Engineer: The target is toxin ParE1/3/4 from Microcella: MSGAGRLLRVAAEAKDDLRQLLEWSGTSYGPGARDDYEELIEQAIMALLANPEVQGSRRRDELSRGVRSFHLRGVLRRTVSDPRHALYFRYDDRTLTLLRVLHERQDPRL
The starting antibody Fv is: VH: EVQLLESGGGLVQPGGSLRLSCAASGFTLGNFYMSWVRQAPGKGLEWVSAIYSLIDSTYYADSVKGRFTISRDNSKNTLYLQMNSLRAEDTAVYYCAKLGNLSNYWGQGTLVTVSS VL: QSALTQPASVSGSPGQSITISCTGTSSITSGDFRVSWYQQHPGKAPKLMIYFNSRRPSGVSNRFSGSKSGNTASLTISGLQAEDEADYYCSSIDSITSQRVFGGGTKLTVL

In silico complex, binder last:
């Protein structure tokens, strides 16, 4: 099944991570920045749904089997100038599961 | 090509209810922040409601809060706006929209008329 | 709460330049004030012409430009053409409510 046919699943931890990121961006830089980050996340998810192994996607089997990461700087068309977060995900033929959204300084083993 | 197609508009009496639908093709709307925007005849644009499915959040303008409910059905790639306790001032063309800077899409609109 | 103020109408002749203003209250313009501009022809949905104050989406003519100074954003249309006759809306996010707001709209007439 092509990447265009996969369903997105978002783990509870990733939802919490996203809420925290969006709240941080809005309180730190204003609601326009929150919108920028919303669109950045959407662009990254679209890229991964089309190809989970797109350039910038890295194996992270040391964290857990089948885990990959995608740093948001890999989104080429974006309005956020210096994103510092990465997506952590797993995928199979039918589903891409977003596991975490973490700042590059955070420990992904947690 | 992305298309958004609204439906479900019509004439309804004050206090009545309608459900609007927005069918999407060319992208999966359940992954994105989606909005309803309305425009009263001869008037400007007014943002009404939004849903952000990635974080299970919904948002409403004060003028509709408690009366309108935004939702989606991912199996049908469709966004909904349930409108209850309708008032004359809710008369408008209702647009389904993706209001991104890099991805900006609007439907053709569906007319809701609230009149006794 | 907050509003974006636009003139009700502007006009210009073919080939001229015109500017439409959009002035926000301090609650909208504090911090990172960002404006989008939409064009709407009669009976049609709005079309995004400018985002992030001055950037053009793909497919929008370079005759359309945007700028911002203080609490006021501006849309400038150079080389006016008959098809530019439309309603124009600015839009931003209110920092108090965190909700998208639209200006009241400006009717552009090409004479």
């Amino acid at each position: 099944m092509s990447g265009a046919g996969r369903l997105l699943r978002v783990a509870a931890e990733a939802k919490d991570d996203l809420r925290q990121l969006l709240e941080w961006s809005g309180t730190s830089y204003g609601p326009g920045a929150r919108d920028d980050y919303e669109e950045l996340i959407e662009q990254a998810i679209m890229a991964l749904l089309a190809n989970p192994e797109v350039q910038g996607s890295r194996r992270r089997d040391e964290l857990s089997r089948g885990v990959r990461s995608f740093h948001l700087r890999g989104v080429l068309r974006r309005t956020v100038s210096d994103p510092r977060h990465a997506l952590y995900f797993r995928y199979d033929d039918r589903t891409l599961t977003l596991l975490r959204v973490l700042h590059e300084r955070q420990d992904p083993r947690l | 090509e992305v298309q958004l197609l609204e439906s479900g508009g019509g004439l309804v009496q004050p206090g009545g209810s309608l459900r609007l639908s927005c069918a999407a093709s060319g992208f999966t709307l359940g992954n994105f922040y989606m909005s309803w925007v309305r425009q009263a005849p001869g008037k400007g644009l007014e943002w009404v409601s939004a849903i952000y499915s990635l974080i299970d959040s919904t948002y409403y303008a004060d003028s509709v809060k408690g009366r309108f409910t935004i939702s989606r059905d991912n199996s049908k790639n469709t966004l909904y706006l349930q409108m209850n306790s309708l008032r004359a001032e809710d008369t408008a063309v209702y647009y389904c929209a993706k209001l991104g800077n890099l991805s900006n899409y609007w439907g053709q609109g569906t007319l809701v008329t609230v009149s006794s | 709460q907050s509003a974006l103020t636009q003139p009700a109408s502007v006009s210009g002749s073919p080939g001229q330049s015109i500017t439409i203003s959009c002035t926000g209250t301090s609650s909208i313009t504090s911090g990172d004030f960002r404006v989008s501009w939409y064009q709407q022809h009669p009976g049609k949905a709005p079309k995004l012409m400018i985002y992030f104050n001055s950037r053009r989406p793909s497919g929008v003519s370079n005759r359309f430009s945007g700028s911002k100074s203080g609490n006021t954003a501006s849309l400038t249309i150079s080389g006016l053409q008959a098809e530019d006759e439309a309603d124009y809306y600015c839009s931003s996010i209110d920092s108090i409510t965190s909700q998208r707001v639209f200006g009241g709209g400006t009717k552009l007439t090409v004479l």

Analyst: All structures and binding outcomes here are computed predictions, not measurements.

Engineer: Numbering each chain sequentially, with H: for heavy, L: for light and no prefix for the target, the first mutant has H:L54→F, H:S103→F and L:R34→L. H:L54 touches I45, H:S103 hydrogen-bonds to E39 and Q43, and L:R34 contacts G32 and salt-bridges D36. Would this mutant lose grip?

Analyst: Yes, its predicted grip loosens greatly. H:F54 reaches L8, L18, I41 and E42 as well as I45, H:F103 trades hydrogen bonds for contact with M46, and L:L34 only grazes D36. Neighbouring H:I55 loses its backbone hydrogen bond with R19, so the ring at H:54 may displace that loop, though no mutation can be singled out.

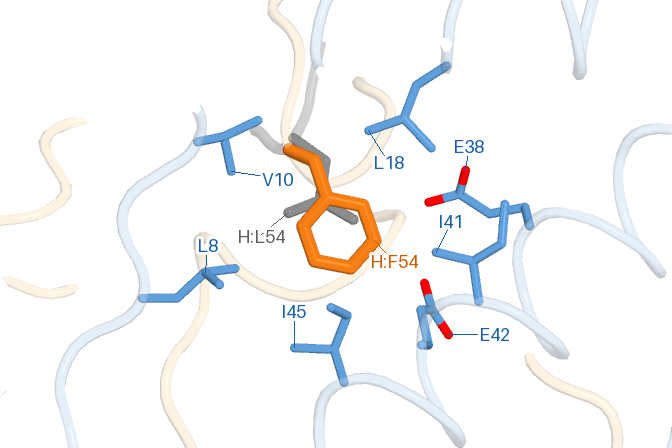
H:L54→F near L8, L18, I41 and I45, with the old side chain gray, the new one orange and target residues blue. Each close-up shows one of several predicted models, with close polar atoms joined by dashes; a bond that most other predictions lack is treated as absent in the text.

Engineer: H:I55 lies against L18 and R19, with a backbone hydrogen bond to R19. Does H:I55→T improve complementarity?

Analyst: No, predicted binding worsens. Threonine keeps the same partners, so the contacts don't explain the drop. A smaller, more polar side chain may cover L18 less well.

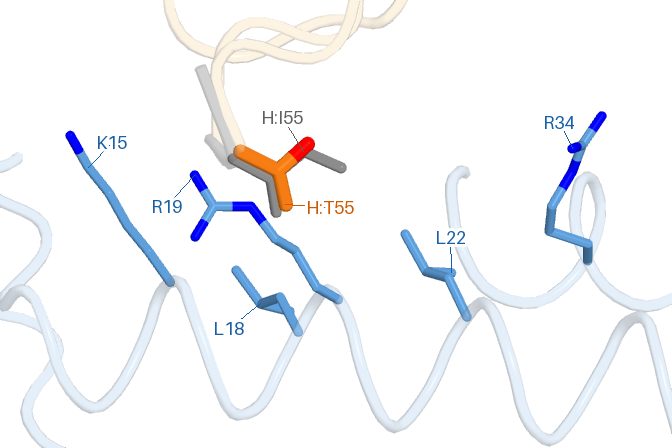
H:I55→T beside L18, R19 and L22.

Engineer: Take H:L54→Q, H:D56→I and H:S103→R. The leucine touches I45, the aspartate salt-bridges K15, and the serine bonds to E39 and Q43. Is this a weaker or stronger partner?

Analyst: Much weaker, the prediction suggests. H:Q54 shifts to L18, H:I56 has no lasting contact, and H:R103 bonds to Q43 and meets M46 but releases E39. Losing the K15 charge pair and putting an amide among hydrophobic residues could both contribute.

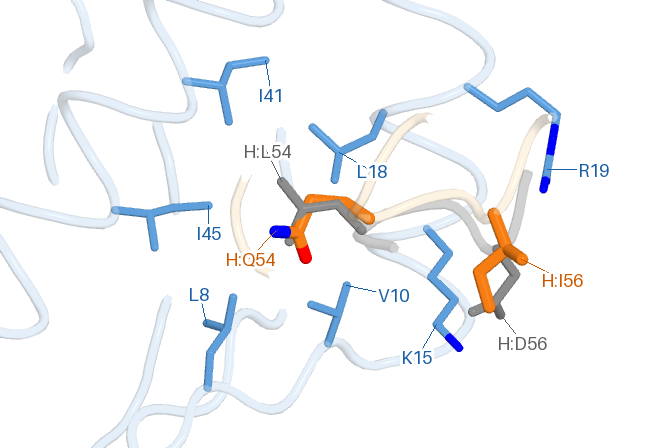
H:L54→Q and H:D56→I near K15, L18, R19 and I45.

Engineer: Predict the consequence of H:L54→I, H:I55→L and H:L102→N for engagement. The first two positions cover I45, L18 and R19, while H:L102 rests on E39, R77 and R78.

Analyst: Expect far weaker engagement. H:I54 moves to V10, H:L55 loses the backbone bond with R19, and H:N102 adds a hydrogen bond to E39 but leaves both arginines. Side-chain shape may matter in CDR-H2, as may nonpolar bulk at H:102.

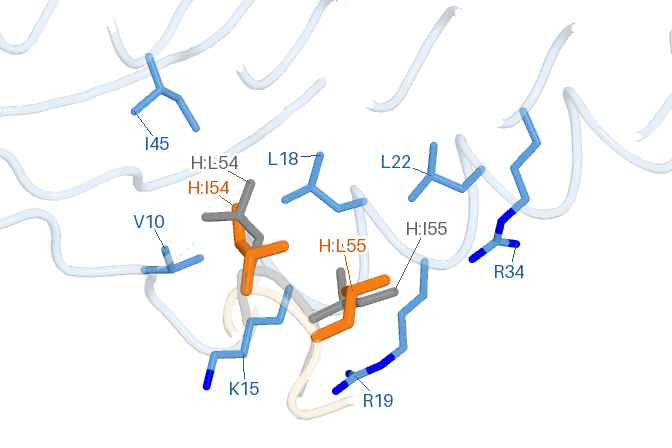
H:I55→L and H:L54→I near V10, L18, R19 and I45.

Engineer: H:G100, in CDR-H3, only brushes E39. Evaluate H:G100→R: better binder, worse or equivalent?

Analyst: A better binder, as modelled, and it replaces the start as the working design. Arginine lies along E38 and E39 and forms salt bridges with D35, E38 and E42. Meanwhile E42 loses its bridge to H:K98 and gains a hydrogen bond from H:Y52. A long, positive side chain probably suits this acidic helical face, to which glycine offers no side chain at all.

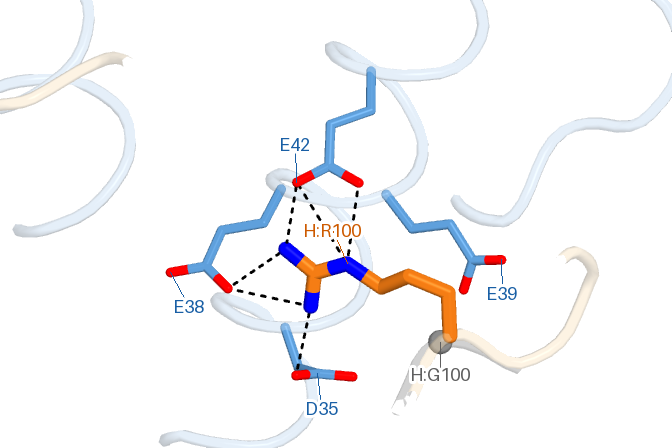
H:G100→R among D35, E38, E39 and E42.

Engineer: H:L102 now touches E39, R77 and T79. Quick question: does H:L102→K make it bind better?

Analyst: No, it is predicted to bind worse. Lysine keeps E39, reaches Q43 and bonds to the backbone of R77, but gives up the packing against R77 and T79. This spot may prefer a nonpolar residue, particularly as R77 is itself positive.

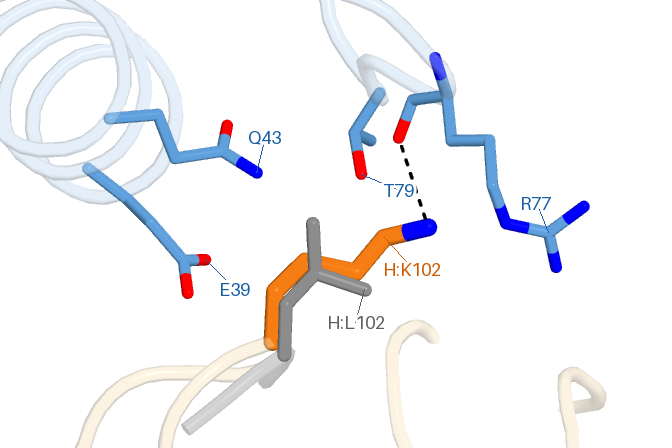
H:L102→K near E39, Q43, R77 and T79.

Engineer: H:Y52, in CDR-H2, leans on E38 and E42 and hydrogen-bonds to the latter. Would H:Y52→M loosen the grip?

Analyst: No, the predicted grip stays about the same. Methionine retains E38 but not E42, and H:D56 loses a salt bridge with R19. Those contacts seem dispensable here. The working design keeps tyrosine.

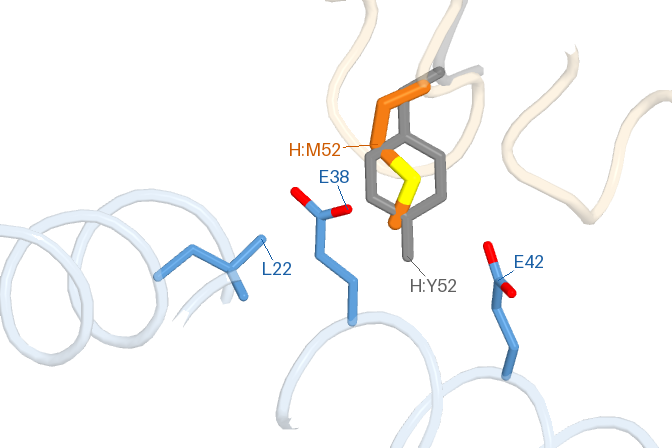
H:Y52→M near L22, E38 and E42.

Engineer: L:G31, in CDR-L1, makes no consistent contact. Does L:G31→N improve the fit?

Analyst: No, computed binding is essentially unchanged, and glycine stays. Asparagine skims Y29, G30 and P31, probably too lightly to matter.

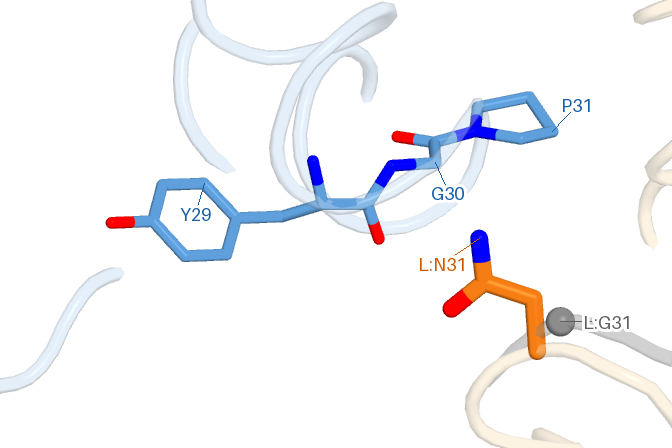
L:G31→N beside Y29, G30 and P31.

Engineer: Consider H:Y33→L, H:N101→K and L:T29→K. H:Y33 has a backbone hydrogen bond with E42, H:N101 hydrogen-bonds to E39, and L:T29 has no regular partner. Weaker or stronger?

Analyst: Stronger, by prediction, and all three enter the working design. H:K101 keeps the backbone bond with E39 and salt-bridges D35, D36 and E39. H:L33 preserves the E42 bond, L:K29 remains unengaged, and L:D32 gains contact with G30 and G32. More positive charge on the acidic face is a plausible reason, but no mutant isolates it.

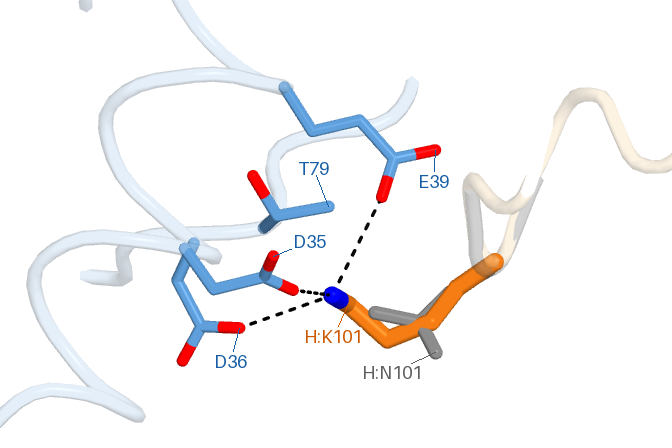
H:N101→K near D35, D36, E39 and T79.

Engineer: L:S30 has no stable contact with the target. What should L:S30→I do to engagement?

Analyst: Little change is expected, so serine stays. Isoleucine finds no partner either, and a new hydrogen bond between L:Y51 and R77 brings no evident benefit.

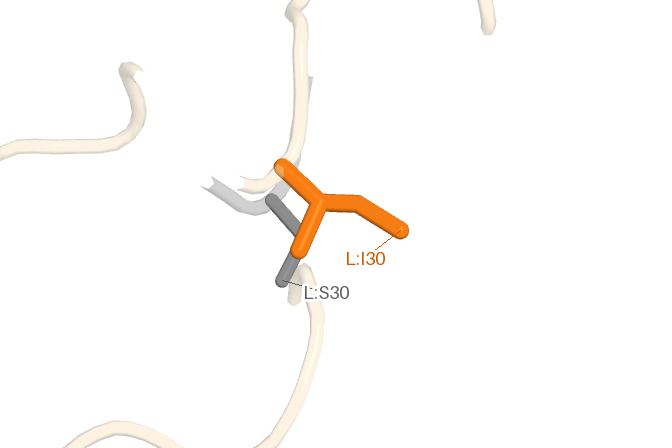
L:S30→I, with no target residue close enough to draw.

Engineer: Next are H:G26→H, H:R100→H and L:D32→Q. The glycine has no steady partner, the arginine bridges D35, E38 and E42, and the aspartate contacts G30 and G32. Does this bind better?

Analyst: No, predicted binding drops. H:H100 still touches the helix and hydrogen-bonds to E42, but the arginine's salt bridges vanish, although H:K98 regains its own with E42. L:Q32 only grazes Y29 and G30, and H:H26 stays unengaged. Histidine is shorter and mostly neutral, which may explain the loss, though the light-chain change could share the blame.

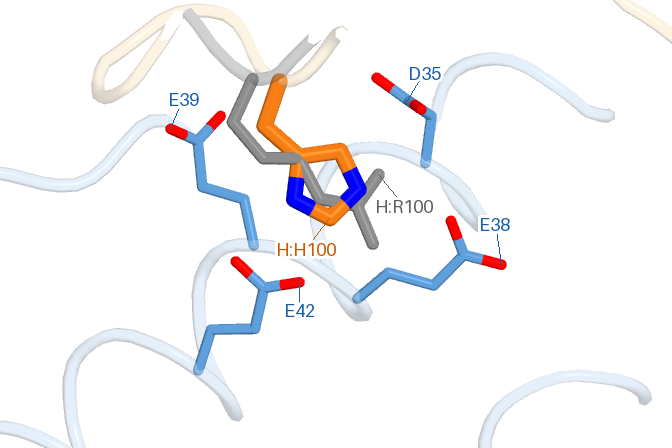
H:R100→H among D35, E38, E39 and E42.

Engineer: Evaluate H:Y52→K, H:L54→E and L:I93→Y. H:Y52 bonds to E38 and E42, H:L54 touches I45, and L:I93, in CDR-L3, covers P31, G32 and D35. Better, worse or equivalent?

Analyst: A far worse binder, as predicted. H:K52 salt-bridges E38 but sits near the target's R34, while H:E54 leaves I45 and lies close to E42. L:Y93 gains a hydrogen bond to D35 and loses G32. Like-charge repulsion plausibly unsettles CDR-H2, where H:I55 and H:D56 also shed contacts.

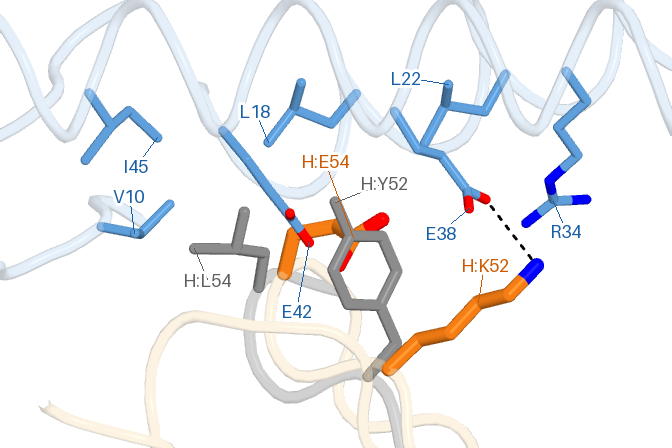
H:Y52→K and H:L54→E near target residues R34, E38, E42 and I45.

Engineer: H:F32, in CDR-H1, rests against E42 and M46. Would the H:F32→V mutant lose grip?

Analyst: No, its modelled grip is about the same. Valine keeps E42 but no longer reaches M46, suggesting that contact adds little. The working design retains phenylalanine.

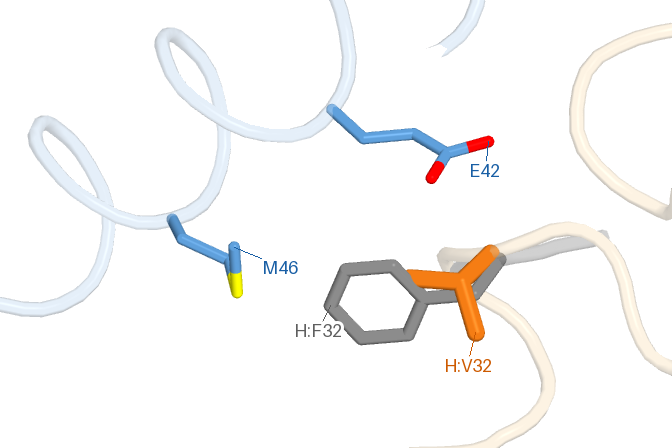
H:F32→V beside E42 and M46.

Engineer: Do H:Y52→S, H:R100→P and L:F52→P improve complementarity? Both heavy-chain residues engage E38 and E42, the arginine also meets D35 and E39, and L:F52 touches D36 and T79.

Analyst: No, predicted binding worsens sharply. H:S52 hardly reaches E38, H:P100 holds no contact, and L:P52 keeps only T79. The lost salt bridges are a likely cost, and the prolines may also distort their loops.

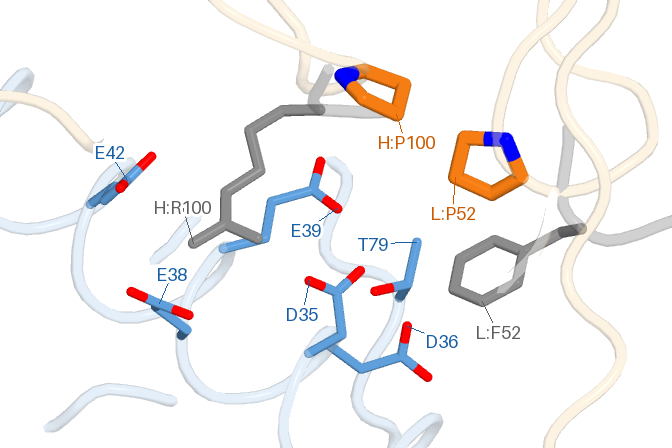
H:R100→P and L:F52→P near D35, D36, E38, E42 and T79.

Engineer: Now combine H:R100→P with L:R34→W and L:I93→L. H:R100 bridges the acidic face, L:R34 contacts G32 and D36, and L:I93 covers P31, G32 and D35. Weaker or stronger partner?

Analyst: Far weaker, it appears from the prediction. The binder cannot be placed reliably, so there are no new contacts to interpret. Both mutants with proline at H:100 fare badly, though each carries other changes.

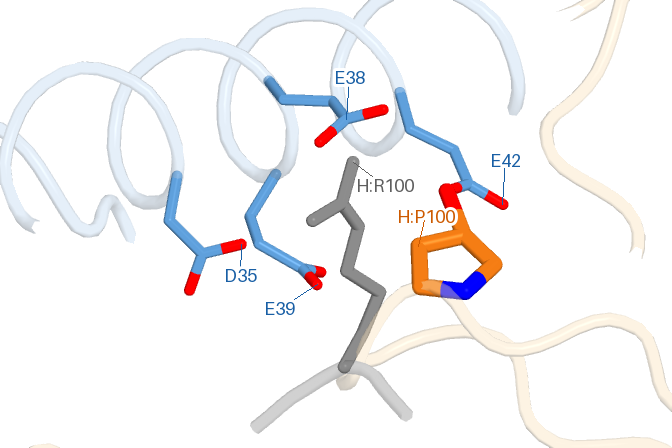
H:R100→P with D35, E38, E39 and E42.

Engineer: Predict the effect of L:R34→H alone, replacing the arginine that touches G32 and salt-bridges D36.

Analyst: Probably no change in predicted engagement, and arginine stays. Histidine makes only glancing contact with D36, so this salt bridge seems expendable, perhaps because H:K101 also pairs with D36.

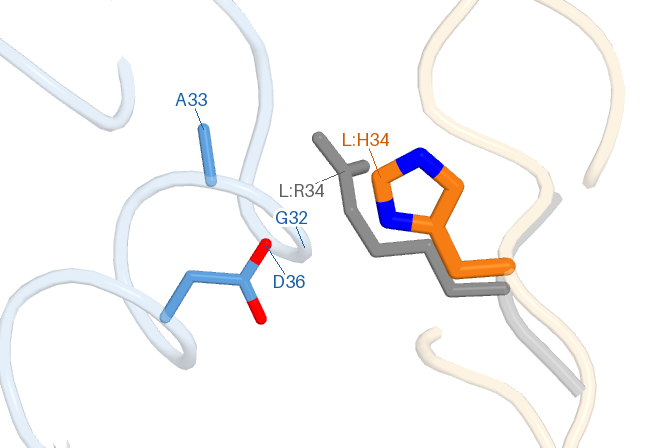
L:R34→H near G32, A33 and D36.

Engineer: H:S53, in CDR-H2, just brushes K15. Does H:S53→N help it bind?

Analyst: No, computed binding stays about the same, so the mutation is not kept. Asparagine touches K15 just as faintly and seems to add nothing.

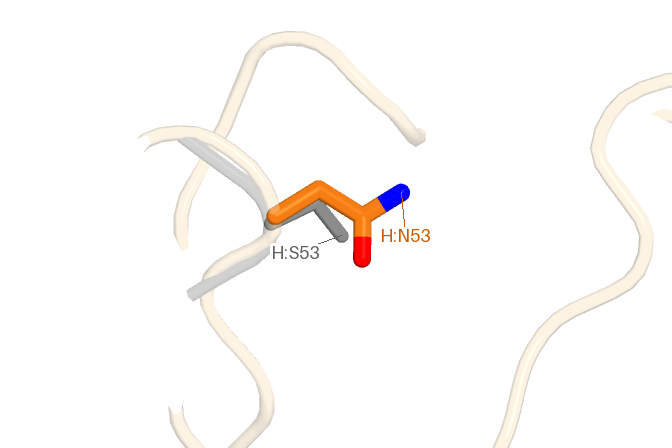
H:S53→N, with no target residue near enough to show.

Engineer: Evaluate H:L33→S, H:S53→T and H:L54→I. H:L33 has the backbone bond with E42, H:S53 grazes K15, and H:L54 touches I45. Better, worse or equivalent?

Analyst: A worse binder, as modelled. H:S33 and H:I54 keep those contacts, while H:T53 has none. Nearby, H:Y52 loses its hydrogen bond to E42, and H:I55 and H:D56 lose packing against L22 and K15, respectively. Adjacent beta-branched residues may shift CDR-H2, though the smaller residue at H:33 could matter too.

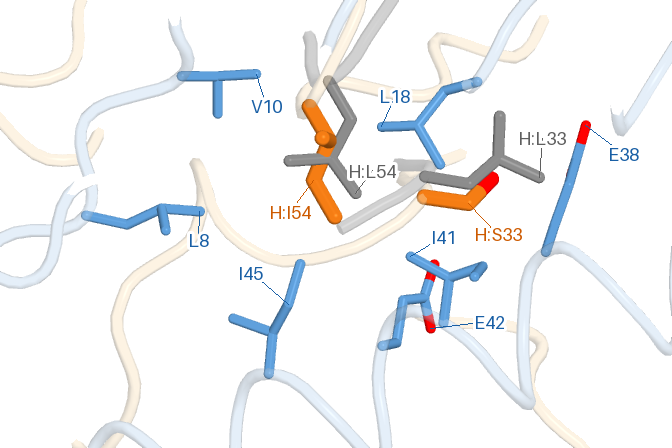
H:L54→I and H:L33→S near L18, E38, E42 and I45.

Engineer: Which design is best overall?

Analyst: The working design with H:G100→R, H:Y33→L, H:N101→K and L:T29→K, which has a confidently modelled interface and is predicted to bind far better than the start: VH: EVQLLESGGGLVQPGGSLRLSCAASGFTLGNFLMSWVRQAPGKGLEWVSAIYSLIDSTYYADSVKGRFTISRDNSKNTLYLQMNSLRAEDTAVYYCAKLRKLSNYWGQGTLVTVSS VL: QSALTQPASVSGSPGQSITISCTGTSSIKSGDFRVSWYQQHPGKAPKLMIYFNSRRPSGVSNRFSGSKSGNTASLTISGLQAEDEADYYCSSIDSITSQRVFGGGTKLTVL

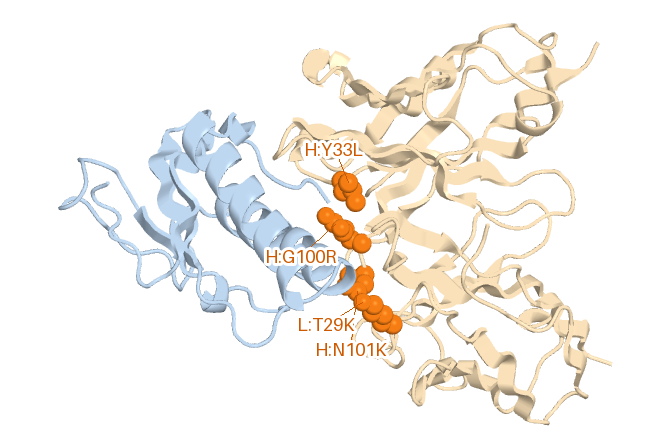
The whole final complex, with the target pale blue, the binder pale orange and side chains that differ from the start as orange spheres.

Engineer: What does this target want from a binder?

Analyst: The predictions favor long, positive side chains in CDR-H3 facing D35, D36, E38, E39 and E42. Arginine at H:100 has the clearest support, while lysine at H:101 succeeds as part of a combination. That preference stops at H:102, where leucine against R77 and T79 does better than lysine.

In CDR-H2, they favor keeping hydrophobic H:L54 on I45 and H:I55 on L18, R19 and L22, with acidic H:D56 beside K15 and R19. Every mutant altering H:L54 does worse, although none alters it alone. The light chain adds nonpolar contact through L:F52 and L:I93, neither tested separately, and a salt bridge from L:R100 to D35. H:F32, H:Y52 and L:R34 each tolerate a substitution that sheds contacts.

The predictions argue against threonine at H:55 and, from combined mutations, against removing the charge at H:100, putting proline in contacting loops, or bringing like charges together around CDR-H2.